User: What surface of this LAGLIDADG homing endonuclease does the 64-residue minibinder cover?

Target: MIENEEQTDIFNLAIKKLCKLNNISPRKPRFELIDNLVVINIKNHLKDGVDSDCFFLLNLVYQIIGPLGIKFRQQLMLFPNSRRVASIAVSFKKKDYDTLNRNLREGNIPI

Starting binder: DEYRIYWFLEDGTIIDQNGEEYTFKEFRELFPDSEPLQQFARMVERVEIELKRREEEEEEEENQ

This is the structural model for those sequences.
């Protein structure tokens, strides 16, 4: 969870609530702050392929941040010398994340 | 040995940790026998195309 001093991280809580509603561990998406980027990292548990919870979470994040015009990049991490996927991630600027949370608190964005 | 990382940028460029650049086609050719990796790349490509289409539609509406 990424917190400002006096404000709750509404987006993080919303994603975790949606995980629970879809029988996905709320700990599967990991929110990290790296070099002024918020990174949502999702570990893959399949040895061959990307598990469906990873795809669900990635699409869920896209559906929220894409229409808002938030610039983001996607990451794919493979194990050494391997085609086996270790994790996938979406990252975007913390400034945009803080704006997103402000709009969610004020009810300007449906989730 | 190190984990391999690929970053999928919004302009359709894919960059690895050594700074090498790939198109989506070139990325799929790196893994010709991995349907899961090709499926992932196709999903990302479709998302980027859709986001670009929405941006173009929004610009057209603003210019009316």
């Amino acid at each position: 969870m990424i917190e400002n001093e006096e404000q709750t991280d509404i987006f993080n809580l919303a994603i975790k609530k949606l995980c629970k509603l879809n029988n996905i561990s709320p700990r599967k998406p990991r929110f990290e702050l790296i070099d002024n980027l918020v990174v949502i990292n999702i570990k893959n548990h399949l040895k061959d392929g990307v598990d469906s919870d990873c795809f669900f979470l990635l699409n869920l994040v896209y559906q929220i941040i894409g229409p808002l015009g938030i610039k983001f990049r996607q990451q794919l991490m493979l194990f050494p010398n391997s085609r086996r996927v270790a994790s996938i991630a979406v990252s975007f600027k913390k400034k945009d994340y803080d704006t997103l949370n402000r709009n969610l608190r004020e009810g300007n964005i449906p989730i | 040995d190190e984990y391999r990382i690929y970053w999928f940028l919004e302009d359709g460029t894919i960059i690895d940790q050594n700074g090498e650049e790939y198109t989506f086609k070139e990325f799929r050719e790196l893994f010709p026998d991995s349907e899961p990796l090709q499926q992932f790349a196709r999903m990302v490509e479709r998302v980027e195309i859709e986001l670009k289409r929405r941006e173009e539609e929004e610009e057209e509406e603003e210019n009316q």

Reply: It covers an exposed strand edge and the helical face beside it. The binder's first strand pairs with the backbone of target Q74, L76 and L78, while its second helix lies across target F55, L58, Y62 and I88. At the margins, target K71 and R83 form salt bridges with acidic binder residues. The structures and the effects of all substitutions are computed predictions, not measurements.

User: What does F40V do in the binder's second helix?

Reply: This candidate is expected to be a weaker binder than the parent sequence, meaning the best design so far. F40 rests against target L58, L76 and I88. Valine keeps the latter two but loses L58, which suggests that this hydrophobic patch needs a longer reach, even though binder Q39 now meets target F55.

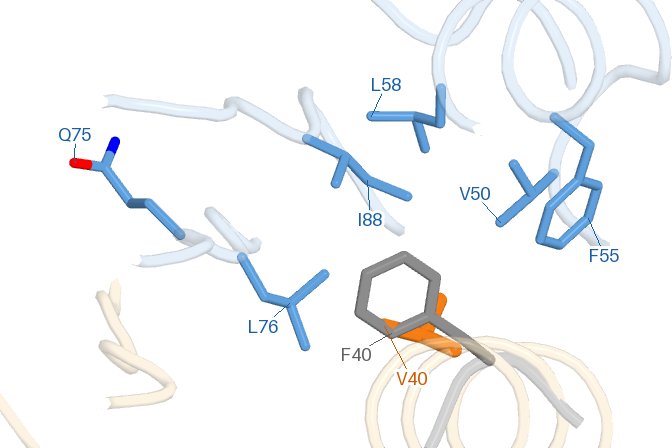
F40V near target L58, L76 and I88, with the old side chain gray, the new one orange and target residues blue. In every panel, a dashed line is a polar contact in that particular model; the text counts only contacts that most of the models share.

User: And I5W, on the first strand?

Reply: A much weaker binder is expected. Tryptophan keeps isoleucine's contact with target M77 and adds Q75, while binder Y6 gains target L78 and binder L37 loses target R83. The bulky ring may shift the fit, but the contacts do not explain so large a drop.

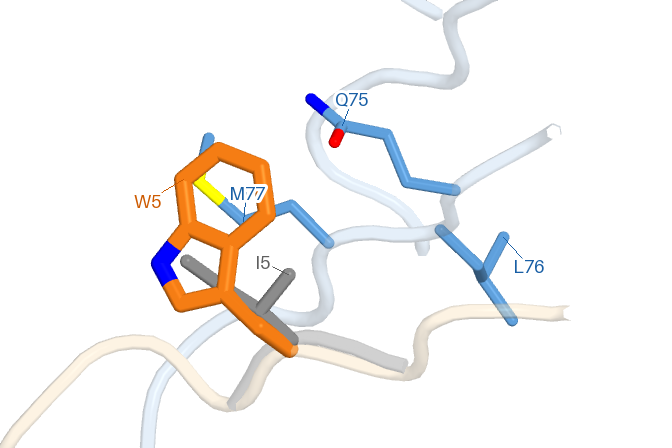
I5W beside target Q75, L76 and M77.

User: How does P36I fare, early in the second helix?

Reply: It is expected to bind more weakly. Proline sits against target G49, and isoleucine reaches V50 as well, so lost contact is not the explanation. One possibility is that a beta-branched side chain suits the start of this helix poorly.

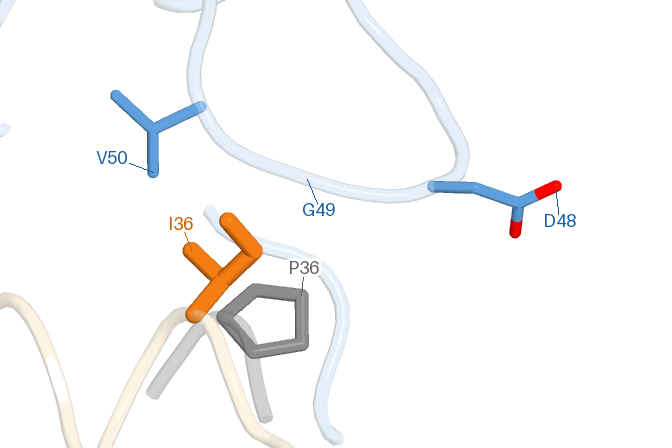
P36I next to target D48, G49 and V50.

User: What about Y6Q/L9Y/E10Y/M43F?

Reply: The prediction is a much weaker binder, with no reliable placement on the target. In the parent sequence, Y6 touches target L76, L9 touches target R73, E10 pairs with target K71, and M43 lies on target F55 and L58. Strand, loop and helix change together, so no single substitution can be blamed.

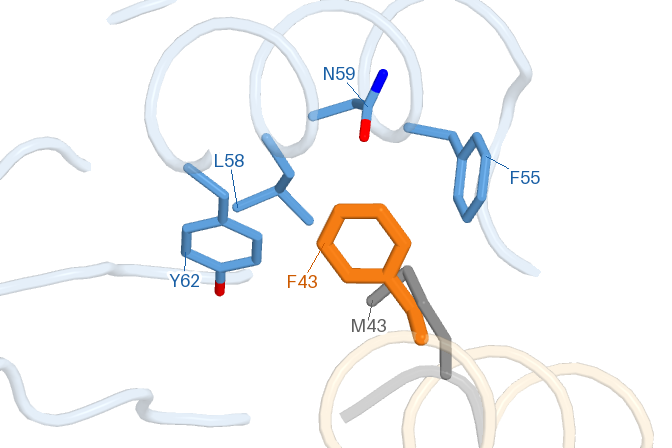
M43F among target F55, L58, N59 and Y62.

User: What comes of R4V/F40M/V44E?

Reply: This is expected to be a much weaker binder. V4 keeps the backbone hydrogen bond to target L78 but loses arginine's packing there, and M40 retains phenylalanine's partners. E44 only grazes target Q74, which valine rested on, and the salt bridge from binder E55 to target K71 disappears. Placing a charge near the hydrophobic patch may contribute.

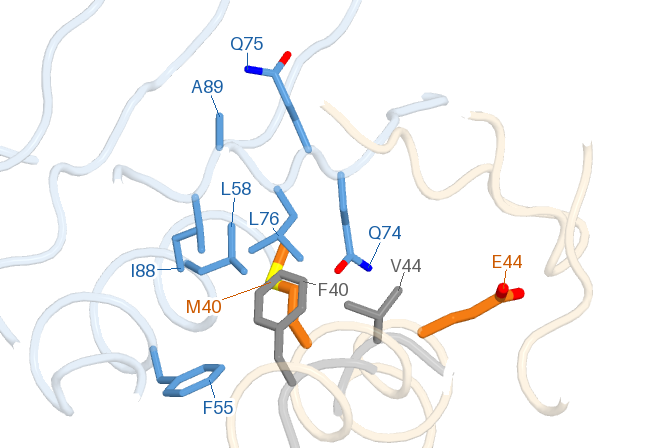
F40M/V44E with target L58, Q74, L76 and I88.

User: And L9I/E10K/E55K?

Reply: Expect a far weaker binder, whose position on the target is uncertain. Binder L9 originally touches target R73, while E10 and E55 both pair with target K71. Turning both acids into lysines plausibly creates repulsion at this basic edge, although L9I could also matter.

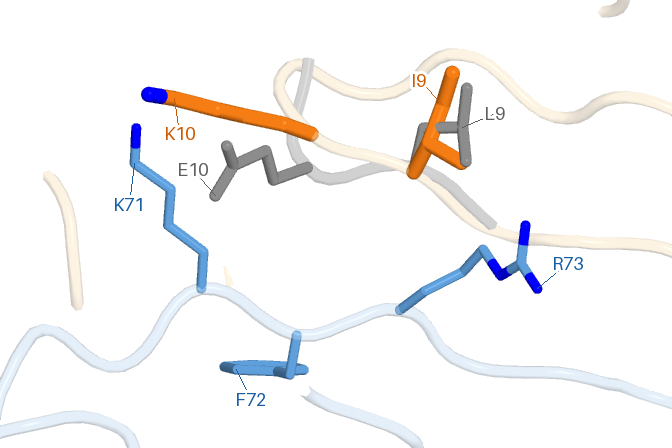
L9I/E10K beside target K71, F72 and R73.

User: How does D1L/I5N/Y6I/S34W compare?

Reply: It is predicted to be a much weaker binder. W34 packs against target L78 and R83, where serine only brushed R83. However, L1 loses the hydrogen bond to target N81, N5 trades packing on target M77 for a hydrogen bond to Q75, and the side chain at position 6 moves from target L76 to L78. Losses along the strand may outweigh the new loop contacts.

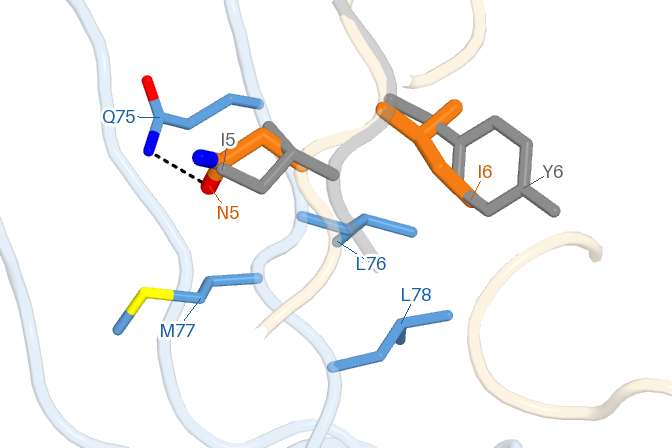
I5N/Y6I along target Q75, L76, M77 and L78.

User: What does D1L/E2W/W7Y do?

Reply: A weaker binder is the expectation. Y7 retains tryptophan's contacts with target R73 and Q75, and W2 hardly reaches target P80, like the glutamate before it. L1 loosens its hold on P80 and loses the hydrogen bond to target N81, a possible cost of removing the polar side chain.

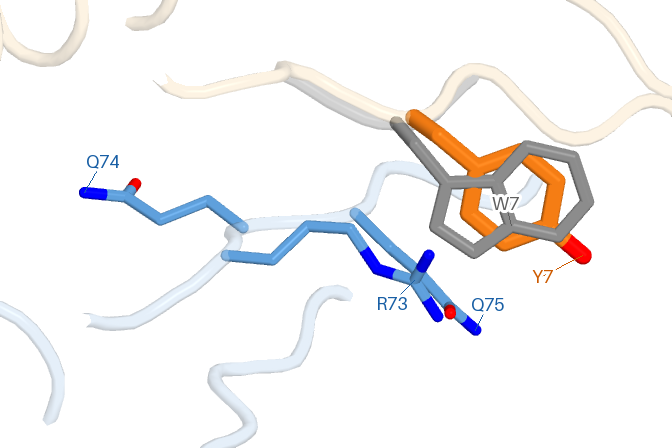
W7Y facing target R73, Q74 and Q75.

User: What about F8S alone?

Reply: It is expected to give a much weaker binder, and no dependable complex emerges. F8 pairs with the backbone of target Q74 and lays its ring against Q74 and L76. Serine could supply the same backbone bond, so the missing side-chain packing is the likely cause.

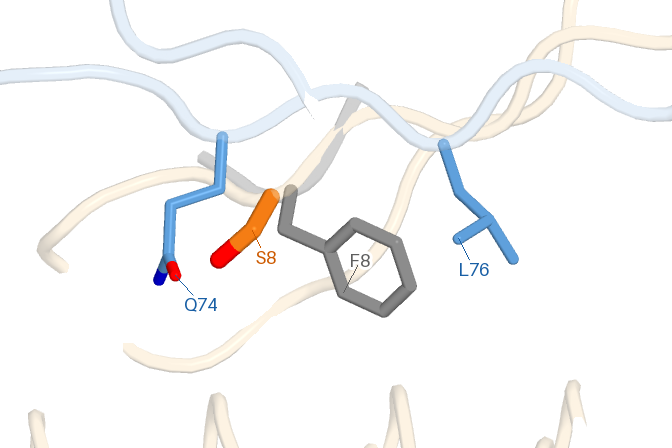
F8S beside target Q74 and L76.

User: And Y6M, on the same strand?

Reply: Here too a much weaker binder is expected, without a trustworthy bound arrangement. Y6 both pairs with the backbone of target L76 and packs against it. Methionine is hydrophobic but flexible, so tyrosine's rigid ring, or perhaps its hydroxyl, appears to matter.

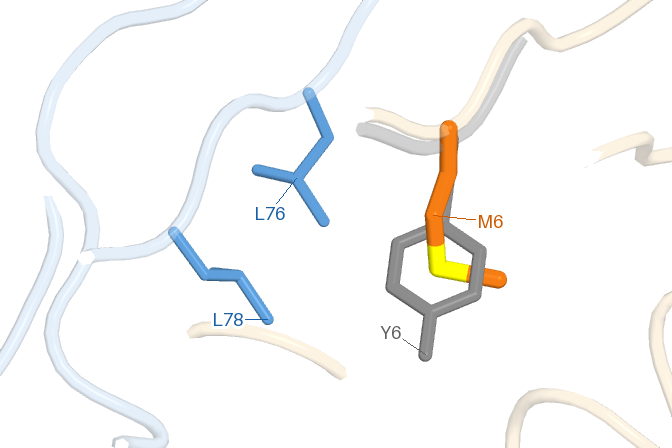
Y6M beside target L76 and L78.

User: What happens with E10P, in the loop after that strand?

Reply: This candidate is expected to be a stronger binder, and it becomes the parent sequence. The glutamate's salt bridge to target K71 is gone, and proline only brushes F72 and R73, while binder M43 gains target Y62. Proline may steady the loop in a useful shape, and that particular salt bridge is evidently dispensable.

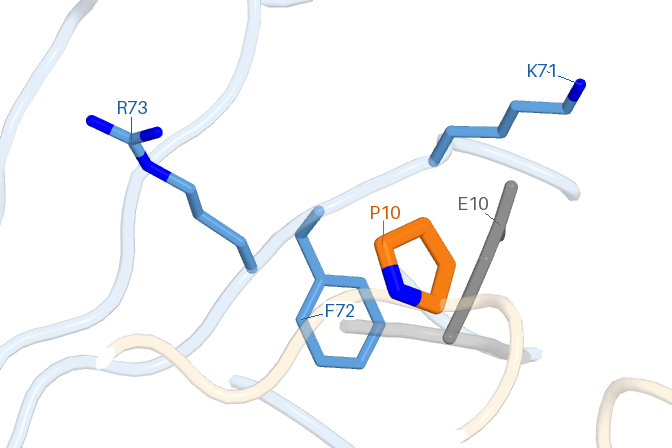
E10P near target K71, F72 and R73.

User: With P10 in place, what does Y6I/L37V/E48Y do?

Reply: The expected result is a weaker binder. I6 keeps its backbone bond and packing with target L76, but shortening L37 loses target R83, and position 48 still only skims the surface. Binder S34 picks up R83, while binder F40 loses target L58. Poorer hydrophobic packing is plausible, though its source is not isolated.

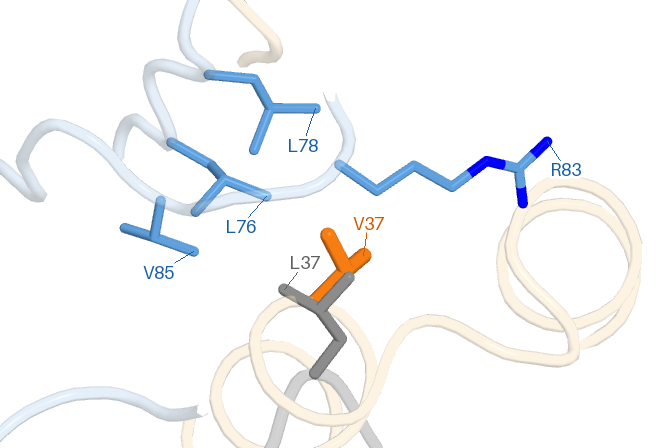
L37V among target L76, L78, R83 and V85.

User: How about W7E/V44A/V47A/E48V?

Reply: A stronger binder is expected, and all four substitutions join the parent sequence. E7 keeps the hydrogen bond to target Q75 but gives up tryptophan's packing on R73. A44 makes a backbone hydrogen bond to target Q74 in place of valine's packing, A47 still meets target Y62 and F72, and position 48 stays marginal. Binder M43 gains target N59. Alanines may favor the helix and let it settle closer, but credit belongs to the set.

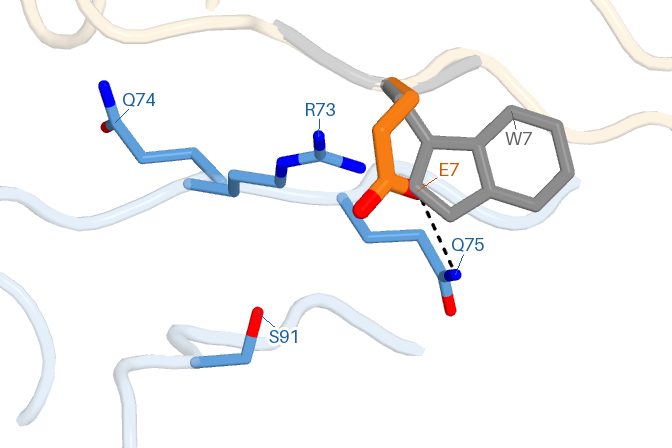
W7E with target R73, Q74, Q75 and S91.

User: And P36A/E55L/E56A?

Reply: It is expected to be a stronger binder, so these substitutions are carried forward too. A36 touches target V50 as well as G49, L55 replaces the salt bridge to target K71 with packing, and position 56 still makes no lasting contact. Binder R54 gains a hydrogen bond to the backbone of target P67. Leucine can lie along lysine's hydrocarbon stem, which may help. Since P36I also reached V50, that contact alone is an unlikely explanation.

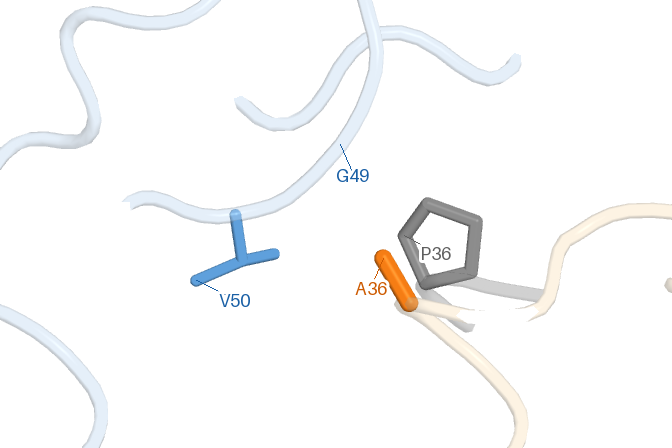
P36A next to target G49 and V50.

User: What follows from R4D/I5M/E7G/M43Q?

Reply: Binding is predicted to be weaker than for the updated parent sequence. D4 stays paired with the backbone of target L78 but no longer packs there. M5 and G7 both lose target Q75, and Q43 keeps target F55 while losing N59 and Y62. Thinner contact on both strand and helix probably contributes.

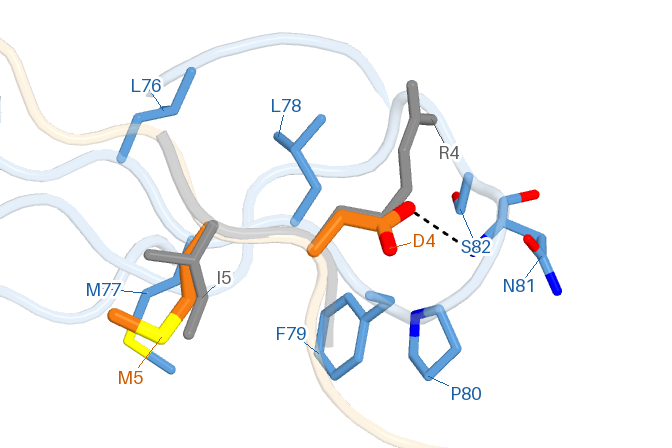
R4D/I5M along target M77, L78, N81 and S82.

User: What about D1Y/Y6V/F8Q/F40M?

Reply: This candidate is expected to be a far weaker binder, and its contacts cannot be reliably assigned. Besides altering D1 next to target P80, it removes the rings that cover target Q74, L76 and the patch around L58. That agrees with the single substitutions at binder positions 6, 8 and 40, without showing which loss dominates.

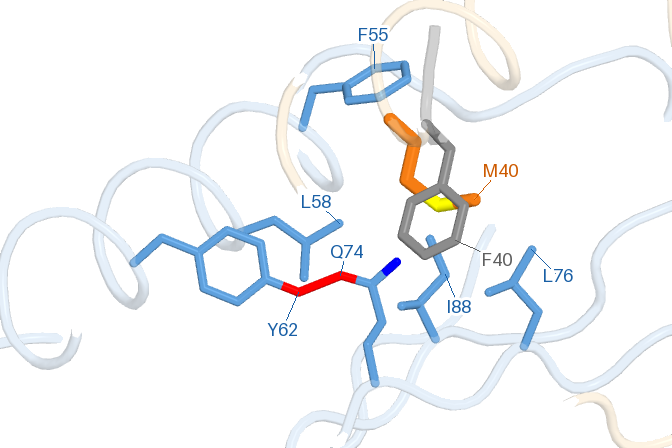
F40M among target F55, L58, L76 and I88.

User: How does R4M/A44V/A47V/L51W fare?

Reply: Much weaker binding is expected. M4 keeps target L78 but loses arginine's hydrogen bond to the backbone of S82. V44 regains packing on target Q74, V47 keeps alanine's partners, and W51 holds target K71 while losing G69 and F72. The added bulk may prevent the helix from seating well, though R4M complicates that reading.

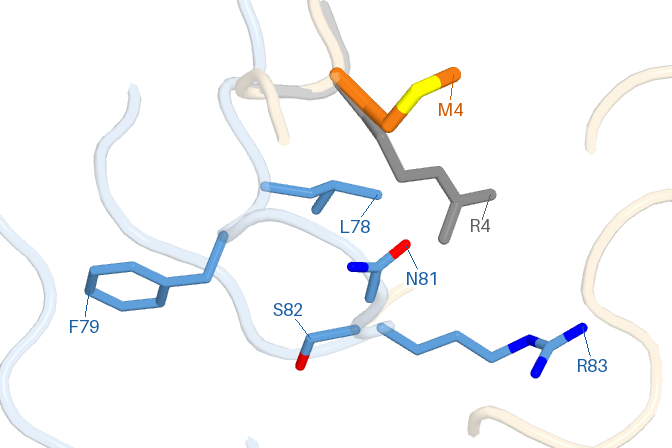
R4M near target L78, N81, S82 and R83.

User: What does F8K do by itself?

Reply: It is expected to make a much weaker binder. Lysine preserves the backbone pairing and packing with target Q74, and even adds a hydrogen bond. Yet binder F27 loses target L76, and binder F40 loses target F55 and L58. This suggests that the ring of F8 organizes neighboring hydrophobic side chains, which would also fit F8S.

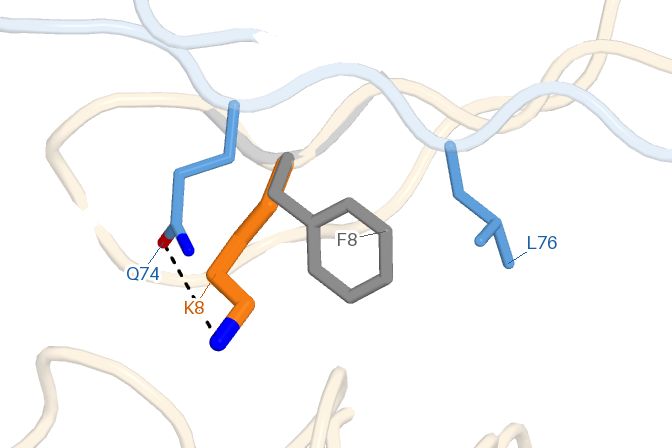
F8K beside target Q74 and L76.

User: And Y6K/F31D/L55M?

Reply: A much weaker binder is predicted, with no convincing docked position. In the parent sequence, Y6 lies on target L76, F31 on target L78 and R83, and L55 on target K71. Swapping aromatic rings for charges probably suits those target leucines poorly, though the individual effects are unresolved.

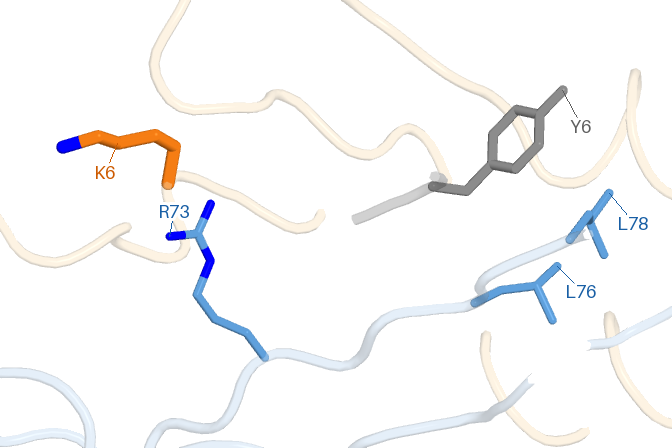
Y6K, overlaid on the pose of the parent sequence, with target R73, L76 and L78.

User: Which design is best overall?

Reply: The one carrying W7E/E10P/P36A/V44A/V47A/E48V/E55L/E56A. It is expected to be a much stronger binder than the starting design, and its interface is predicted with confidence.

Final binder: DEYRIYEFLPDGTIIDQNGEEYTFKEFRELFPDSEALQQFARMAERAVIELKRRLAEEEEEENQ

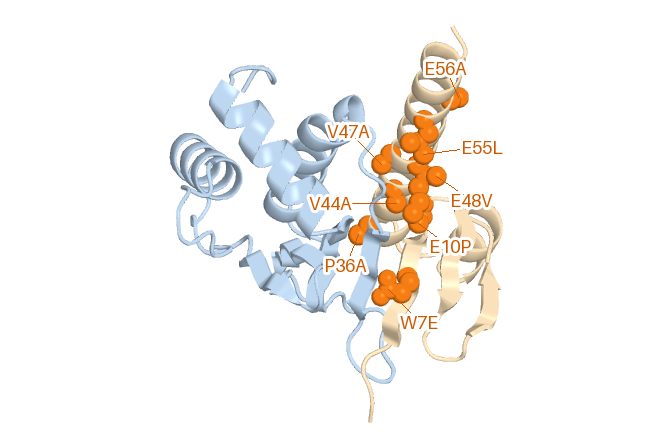
The whole final complex, with the target pale blue, the binder pale orange and side chains that differ from the start as orange spheres.

User: What does this target want from a binder?

Reply: The predictions favor a strand paired with target Q74, L76 and L78, backed by aromatic side chains. Single substitutions give the clearest support for keeping binder Y6 and F8 on that strand, F40 in the patch formed by target L58, L76 and I88, and isoleucine over tryptophan at position 5, beside target M77.

On the helix, the favored design places M43 against target F55, N59 and Y62, small alanines at 36, 44 and 47, and leucines at 51 and 55 near target K71. On the strand, binder R4 and E7 supply hydrogen bonds. These preferences are less certain because they come from combined substitutions, whereas proline at binder position 10 helps on its own.

Salt bridges to target K71 appear optional, but the candidate with lysines in their place fares poorly. The predictions also argue against isoleucine at binder position 36, more tentatively against added bulk along the helix face, and above all against trading the central aromatic rings for small, flexible or charged side chains.